Engineer: What is the target, and where is its binding site?

Analyst: It is a DUF4911 domain-containing protein from Thermotogales, possibly just one domain of it. The site is mostly helical, with some loop residues, and mixes hydrophobic and polar side chains.

Engineer: The target sequence is: MMKDDKLNVQEPVEYDILVKIKKEDVHILNYLLEAEDNVMNIRSFEGEYLKVIATKDTVIDAIRLLENVRNLVDLEIVALKPNTGSAG

The starting binder, a nanobody, is: QVQLQESGGGLVQAGGSLRLSCAASGTLSSTDIMGWYRQAPGKEREFVAAIRYDGDPLYADSVKGRFTISRDNAKNTVYLQMNSLKPEDTAVYYCAVMNILRATGEVKAYWGQGTQVTVSS

Computed backbone of the complex, before any changes:
């Protein structure tokens, strides 16, 4: 009872949402979607795609918001990748 | 429902100025963003400028320093002062009202019919 078993493989805590968007449009996306609730965290480009971080609990809402602003900002969600927290 | 009516477009020589206005029929909330997009023939619609209810603006890089956005919340009206106009500013300019409800994920956008701006050399 004093120590837990540390051999369990853990689920991802966060997800990387990779977004195809023109670099000049990122500040527009930030302006529209940056929120105090931290539904998502819009980061910088990782290669050719913008990296957006969401938690296990917020990733569905983050995807919904990104899809719903496509009439205002030309973007496409291209991938969803689990993140074990090491990348931020 | 929100309906938008743009005005103030026209023909102007390069280096000239125009002031666009867009009046909304209806009441805007403190969460609504008002702004301008433009579309030149054969090109995709592009962002020009937006302004929050509290007056916090955003500009596309191509217009920063030349265009000024403002709003009159009592009149539900947004303005775009366009100075130092260039032929590449020629486009149909569309007014937009954008309401983004982070708690529900809803995004509502309303568009005007557009006003033509033509800048001759």
């Amino acid at each position: 009872m004093m120590k837990d078993d540390k051999l369990n493989v853990q689920e991802p805590v966060e997800y990387d949402i990779l977004v195809k968007i023109k670099k000049e449009d990122v500040h527009i996306l930030n302006y529209l979607l940056e929120a105090e609730d931290n539904v998502m965290n819009i980061r910088s480009f990782e290669g050719e795609y913008l990296k957006v971080i969401a938690t296990k609990d917020t990733v569905i809402d983050a995807i919904r918001l990104l899809e719903n602003v496509r009439n205002l900002v030309d973007l496409e969600i291209v991938a969803l990748k689990p993140n074990t927290g090491s990348a931020g | 429902q929100v309906q938008l009516q743009e005005s103030g477009g026209g023909l102007v020589q390069a280096g000239g100025s125009l002031r666009l206005s867009c009046a909304a029929s209806g009441t805007l909330s403190s969460t609504d963003i008002m702004g301008w997009y433009r579309q030149a023939p054969g090109k995709e619609r592009e962002f020009v400028a937006a302004i929050r209810y509290d007056g916090d603006p955003l500009y596309a890089d191509s217009v920063k320093g030349r265009f000024t956005i403002s709003r009159d919340n009592a009149k539900n009206t947004v303005y775009l002062q366009m100075n130092s106009l260039k032929p590449e500013d020629t486009a149909v300019y569309y007014c937009a009202v954008m309401n983004i409800l982070r708690a529900t994920g809803e995004v509502k956008a309303y568009w005007g019919q557009g006003t033509q701006v033509t800048v001759s050399s």

How do they meet?

Analyst: The binder's CDR2 loop gathers around target Tyr31, CDR3 reaches across target Leu32, Asn68 and Val69, and the framework covers target Ile28 and Leu72. Numbering is sequential along each chain, without an antibody scheme. All structures and binding effects here are a model's predictions, presumably reasonable, but not measurements.

Engineer: Call the best binder so far the reference. Its Asp56 makes a backbone hydrogen bond to target Tyr31, while Leu101 has no steady contact. Does a variant with p.Asp56Asn and p.Leu101Arg bind more tightly?

Analyst: Yes, more tightly in the prediction, and it becomes the reference. Asn56 keeps the bond, and Arg101 finds no steady partner. Added positive charge may suit a site containing acidic residues, but neither change can be credited alone.

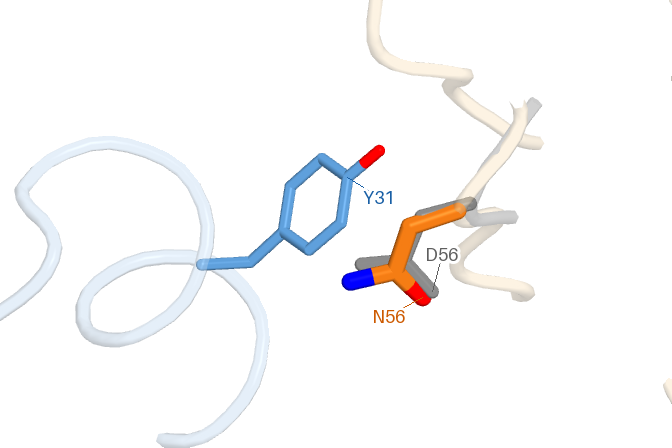
The p.Asp56Asn change beside target Tyr31, with the old side chain gray, the new one orange and target residues blue. The close-ups each come from a single predicted structure, whose polar contacts are dashed; the text follows the consensus of the predictions, so the two can differ.

Engineer: Binder Leu58 lies against target His27, Ile28 and Tyr31, and Arg102 now against target Leu33 and Leu65. How would p.Leu58Ile with p.Arg102Glu affect engagement?

Analyst: Predicted engagement is about unchanged, so the reference stays. Both replacements keep those neighbors, though binder Ile33 and Ala50 lose contacts. Length may matter more than charge at position 102 here.

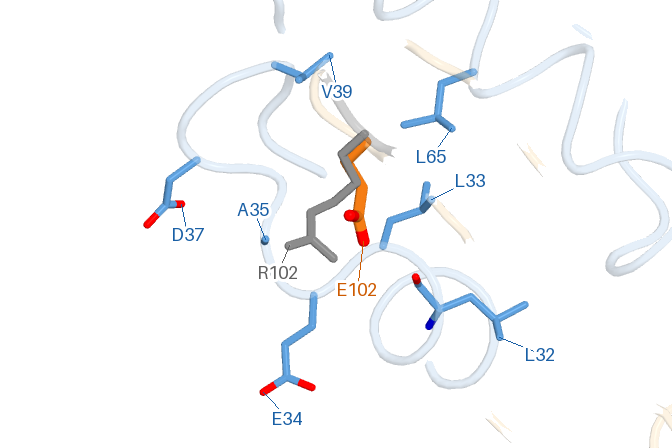
The p.Arg102Glu change near target Leu33, Asp37 and Leu65.

Engineer: Binder Arg52 rests on target Tyr31, hydrogen-bonds to its backbone and forms a salt bridge with target Glu34. Val107 touches target Asn68 and Val69. Do p.Arg52His and p.Val107Ser give the target a stronger partner?

Analyst: No, a far weaker one is predicted. His52 keeps Tyr31 but loses Glu34, while Ser107 hydrogen-bonds to Asn68 and loses Val69. Either loss might outweigh the new contacts, which include a salt bridge from binder Arg101 to target Glu36.

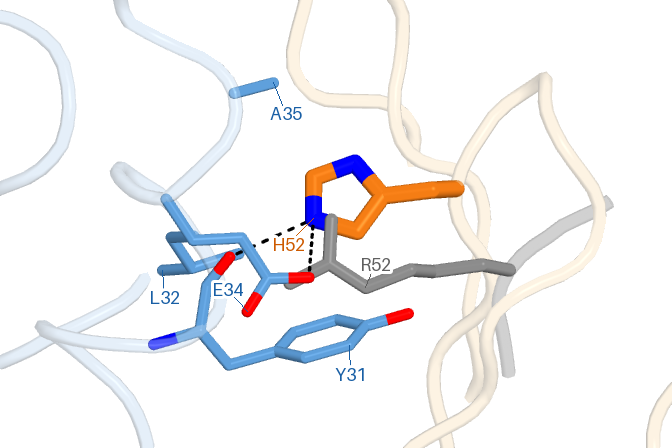
The p.Arg52His change near target Tyr31 and Glu34.

Engineer: Binder Ala103 grazes target Asp61, and the Gly105 backbone hydrogen-bonds to target Asn68. How would binding shift with p.Ala103Asp and p.Gly105Val?

Analyst: It is expected to stay about level, so neither is kept. Asp103 has no steady contact. Val105 meets target Asp61 and Leu65 but loses the hydrogen bond, perhaps an even trade.

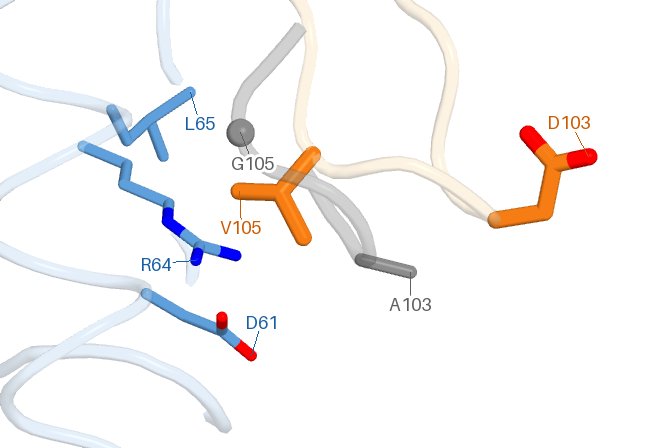
The p.Gly105Val and p.Ala103Asp changes near target Asp61, Arg64 and Leu65.

Engineer: Binder Glu106 brushes target Asn68, and Val107 sits against Asn68 and Val69. Does the p.Glu106Asp, p.Val107Pro variant bind more tightly?

Analyst: No, less tightly, as modelled. The pose shifts, Asp106 has no steady partner, Pro107 only skims Asn68, and binder Gly105 loses its hydrogen bond. Proline may constrain the loop unfavorably, though its effect isn't isolated.

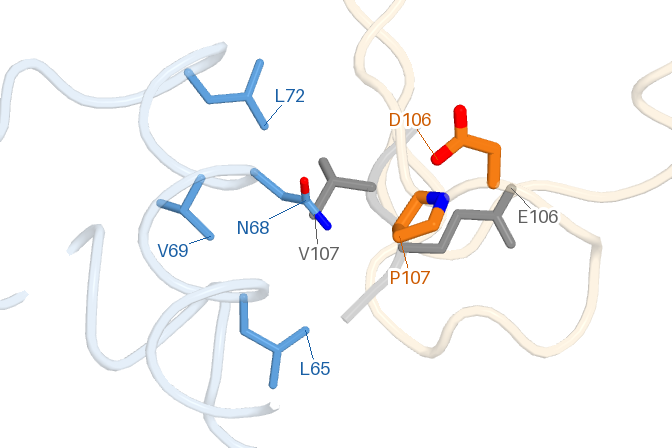
The p.Val107Pro and p.Glu106Asp changes near target Asn68, Val69 and Leu72.

Engineer: What would p.Arg52Phe alone do to engagement, given that arginine's contacts with target Tyr31 and Glu34?

Analyst: It sharply weakens predicted engagement, leaving no reliable placement for the binder. Phenylalanine could stack with tyrosine, but it lacks arginine's flexible reach and hydrogen-bond donors, which probably matter here.

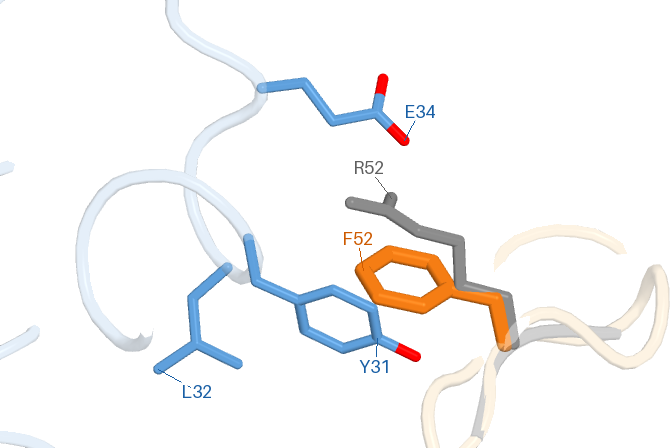
The p.Arg52Phe variant laid onto the earlier pose, near target Tyr31 and Glu34.

Engineer: Binder Gly105 offers only its backbone bond to target Asn68. Does p.Gly105Thr make a stronger partner?

Analyst: Yes, a stronger one by prediction, and it is the new reference. Thr105 retains that bond and nestles against target Asp61, Arg64 and Leu65. A small polar side chain seems to suit this partly charged patch, adding contact without the bond loss seen in the valine variant.

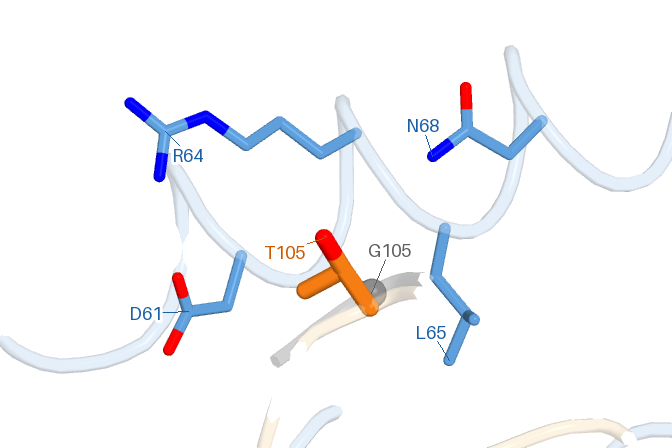
The p.Gly105Thr change among target Asp61, Arg64, Leu65 and Asn68.

Engineer: Binder Arg52 still holds target Tyr31, though without the salt bridge, and Leu58 touches target His27, Ile28 and Tyr31. How would binding respond to p.Arg52Lys with p.Leu58Gly?

Analyst: It is predicted to fall steeply, with no trustworthy pose. Lysine keeps the charge but lacks arginine's flat guanidinium group, and glycine removes a hydrophobic side chain. This pair alone cannot show which matters.

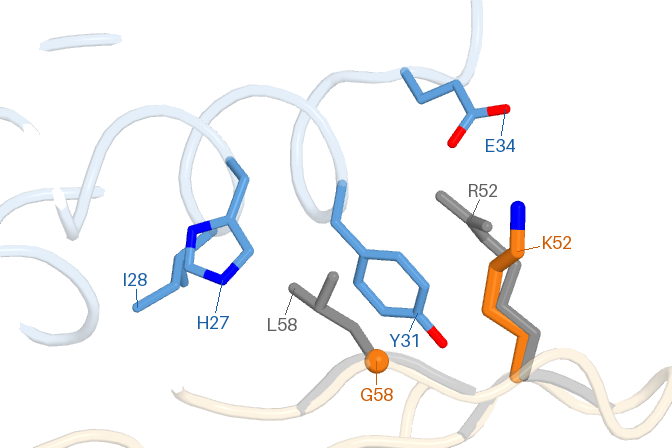
The p.Arg52Lys, p.Leu58Gly variant laid onto the earlier pose, near target His27, Ile28, Tyr31 and Glu34.

Engineer: Now p.Leu58Gly removes that same leucine, paired with p.Lys108Asn at a position without steady contact. Is binding tighter?

Analyst: Yes, it is computed to be tighter, and both changes carry forward. Gly58 only grazes target Tyr31 and Asn108 stays free, but binder Ala50 and Ile51 gain backbone hydrogen bonds to Tyr31. Less bulk may let the tyrosine settle against CDR2, though Asn108 could contribute. This also points to Lys52 as the previous variant's problem.

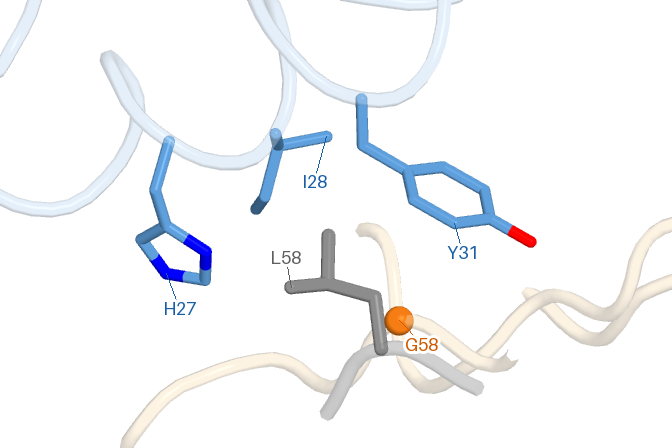
The p.Leu58Gly change near target His27, Ile28 and Tyr31.

Engineer: Binder Val107 now contacts target Asn68, Val69 and Leu72. How would p.Val107Gly alter engagement?

Analyst: Modelled engagement weakens greatly. Gly107 has no steady contact, the pose moves, and binder Arg102 and Thr105 lose contacts too. Valine probably anchors CDR3 on this hydrophobic patch, consistent with the serine and proline variants.

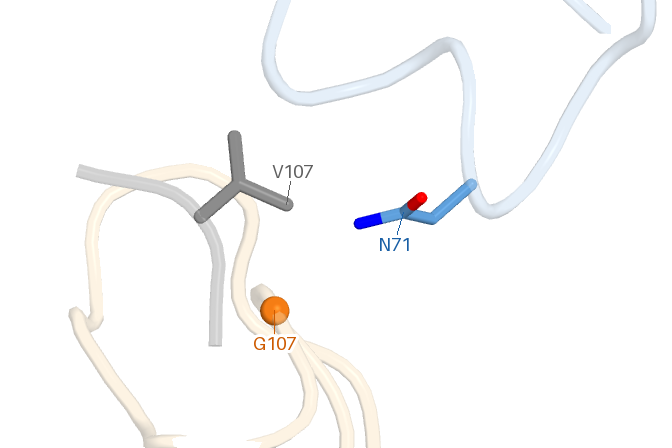
The p.Val107Gly change near target Asn71, with the old binder laid onto the new pose.

Engineer: Does p.Arg52Asn, replacing the arginine that lies along and bonds to target Tyr31, yield a stronger partner?

Analyst: No, a much weaker one is predicted, with no dependable pose. Asparagine can donate hydrogen bonds, but is presumably too short to do arginine's job.

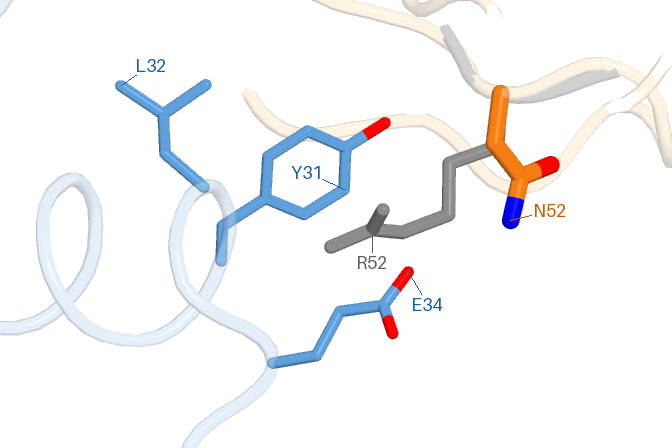
The p.Arg52Asn variant laid onto the earlier pose, near target Tyr31 and Glu34.

Engineer: Binder Arg102 now leans on target Asp37 and hydrogen-bonds to its backbone. How would binding shift with p.Arg102Ser?

Analyst: It is expected to drop sharply, and the binder cannot be placed with confidence. Serine probably cannot reach that loop. The longer glutamate was tolerated, although in an earlier reference with different contacts.

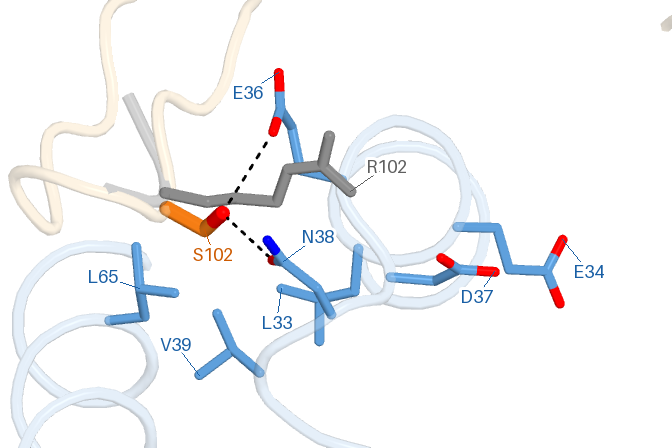
The p.Arg102Ser change near target Leu33, Glu36 and Asp37.

Engineer: Binder Pro57 brushes target Tyr31, while Thr105 touches target Asp61, Arg64 and Leu65 and bonds to Asn68. Does the p.Pro57Ala, p.Thr105Ile variant bind more tightly?

Analyst: No, far less tightly in the prediction, and its pose is uncertain. Isoleucine may crowd threonine's niche, or alanine may loosen CDR2; the two cannot be separated.

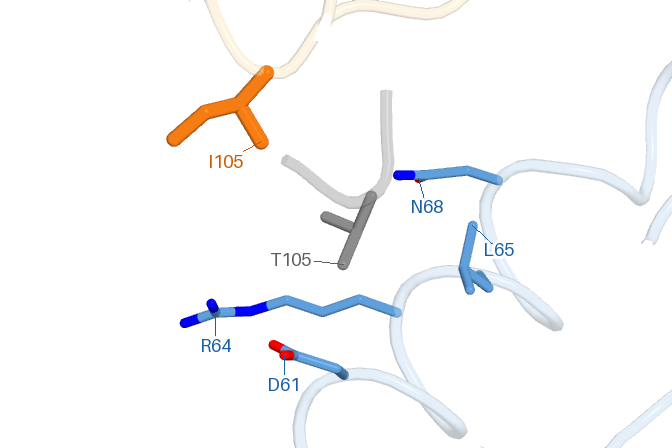
The variant carrying p.Thr105Ile laid onto the earlier pose, near target Asp61, Arg64, Leu65 and Asn68.

Engineer: How would p.Thr105Gly, returning that same threonine to glycine, affect engagement?

Analyst: Predicted engagement is much weaker. The backbone bond to target Asn68 survives, but the side-chain contacts vanish and binder Arg102 stops resting on target Asp37. Threonine therefore seems to steady the wider loop.

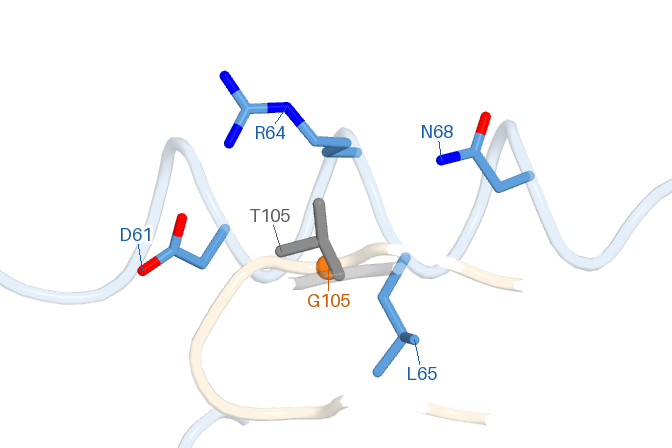
The p.Thr105Gly change near target Asp61, Arg64, Leu65 and Asn68.

Engineer: Binder Asn56 makes a backbone hydrogen bond to target Tyr31. Does p.Asn56Met give a stronger partner?

Analyst: No, a weaker one, as computed. Met56 keeps the bond, and binder Ile100 and Arg102 even gain contacts, so the contacts don't explain the decline.

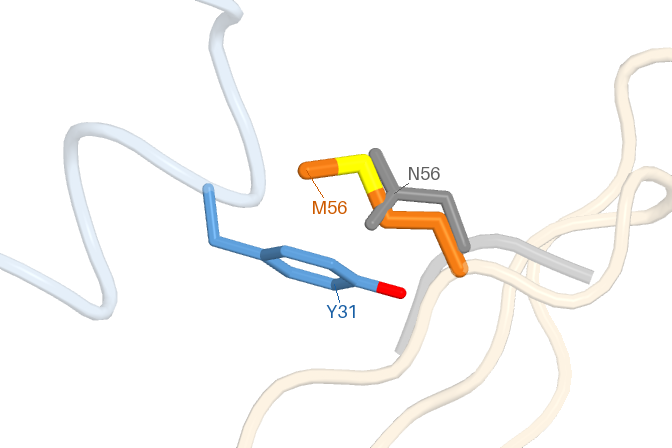
The p.Asn56Met change beside target Tyr31.

Engineer: With binder Asn56 bonded to target Tyr31 and Pro57 skimming it, how would binding shift under p.Asn56Asp and p.Pro57Leu?

Analyst: It is predicted to weaken greatly, although both contacts persist. The restored negative charge or the loss of proline's rigidity could be responsible, but the contacts offer no answer.

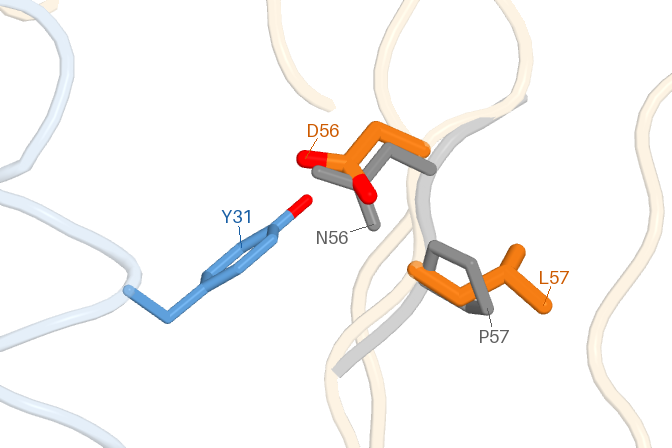
The p.Asn56Asp and p.Pro57Leu changes beside target Tyr31.

Engineer: Binder Ile33 lightly touches target Tyr31 and Leu32, and Arg52 holds Tyr31. Does the p.Ile33Met, p.Arg52His variant bind more tightly?

Analyst: No, far less tightly by prediction, with no convincing pose. Losing arginine is the likelier cause, given the other variants at position 52, though methionine's part is unknown.

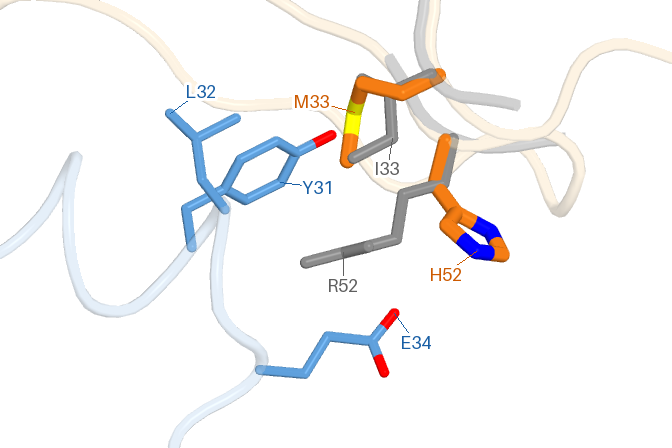
The p.Arg52His, p.Ile33Met variant laid onto the earlier pose, near target Tyr31, Leu32 and Glu34.

Engineer: Which design comes out best overall?

Analyst: The one carrying p.Asp56Asn, p.Leu58Gly, p.Leu101Arg, p.Gly105Thr and p.Lys108Asn. It is predicted to bind far better than the start, with a confidently modelled interface.

Its sequence is: QVQLQESGGGLVQAGGSLRLSCAASGTLSSTDIMGWYRQAPGKEREFVAAIRYDGNPGYADSVKGRFTISRDNAKNTVYLQMNSLKPEDTAVYYCAVMNIRRATTEVNAYWGQGTQVTVSS

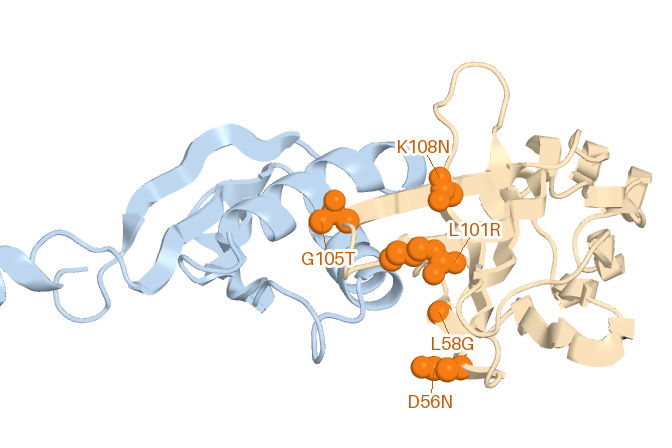
The whole final complex, with the target pale blue, the binder pale orange and side chains that differ from the start as orange spheres.

Engineer: So what does this target want from a binder?

Analyst: The predictions favor surrounding target Tyr31 with backbone hydrogen bonds from binder Ala50, Ile51, Arg52 and Asn56. Position 52 needs arginine, asparagine does best among the residues tried at 56, and 58 can do without a side chain.

In CDR3, they favor long-reaching Arg102 at target Asp37, small polar Thr105 against target Asp61, Arg64 and Leu65, and hydrophobic Val107 on target Val69 and Leu72. Binder Tyr37, Met98 and Trp111 also cover Leu72, while Phe47 meets target Ile28 and Ile100 meets target Leu32 and Leu33, though none of these was varied.

The predictions argue against replacing Arg52, even with lysine, stripping positions 102, 105 or 107 down to tiny side chains, or putting methionine at 56. They also suggest keeping Pro57, although it was only changed alongside other residues.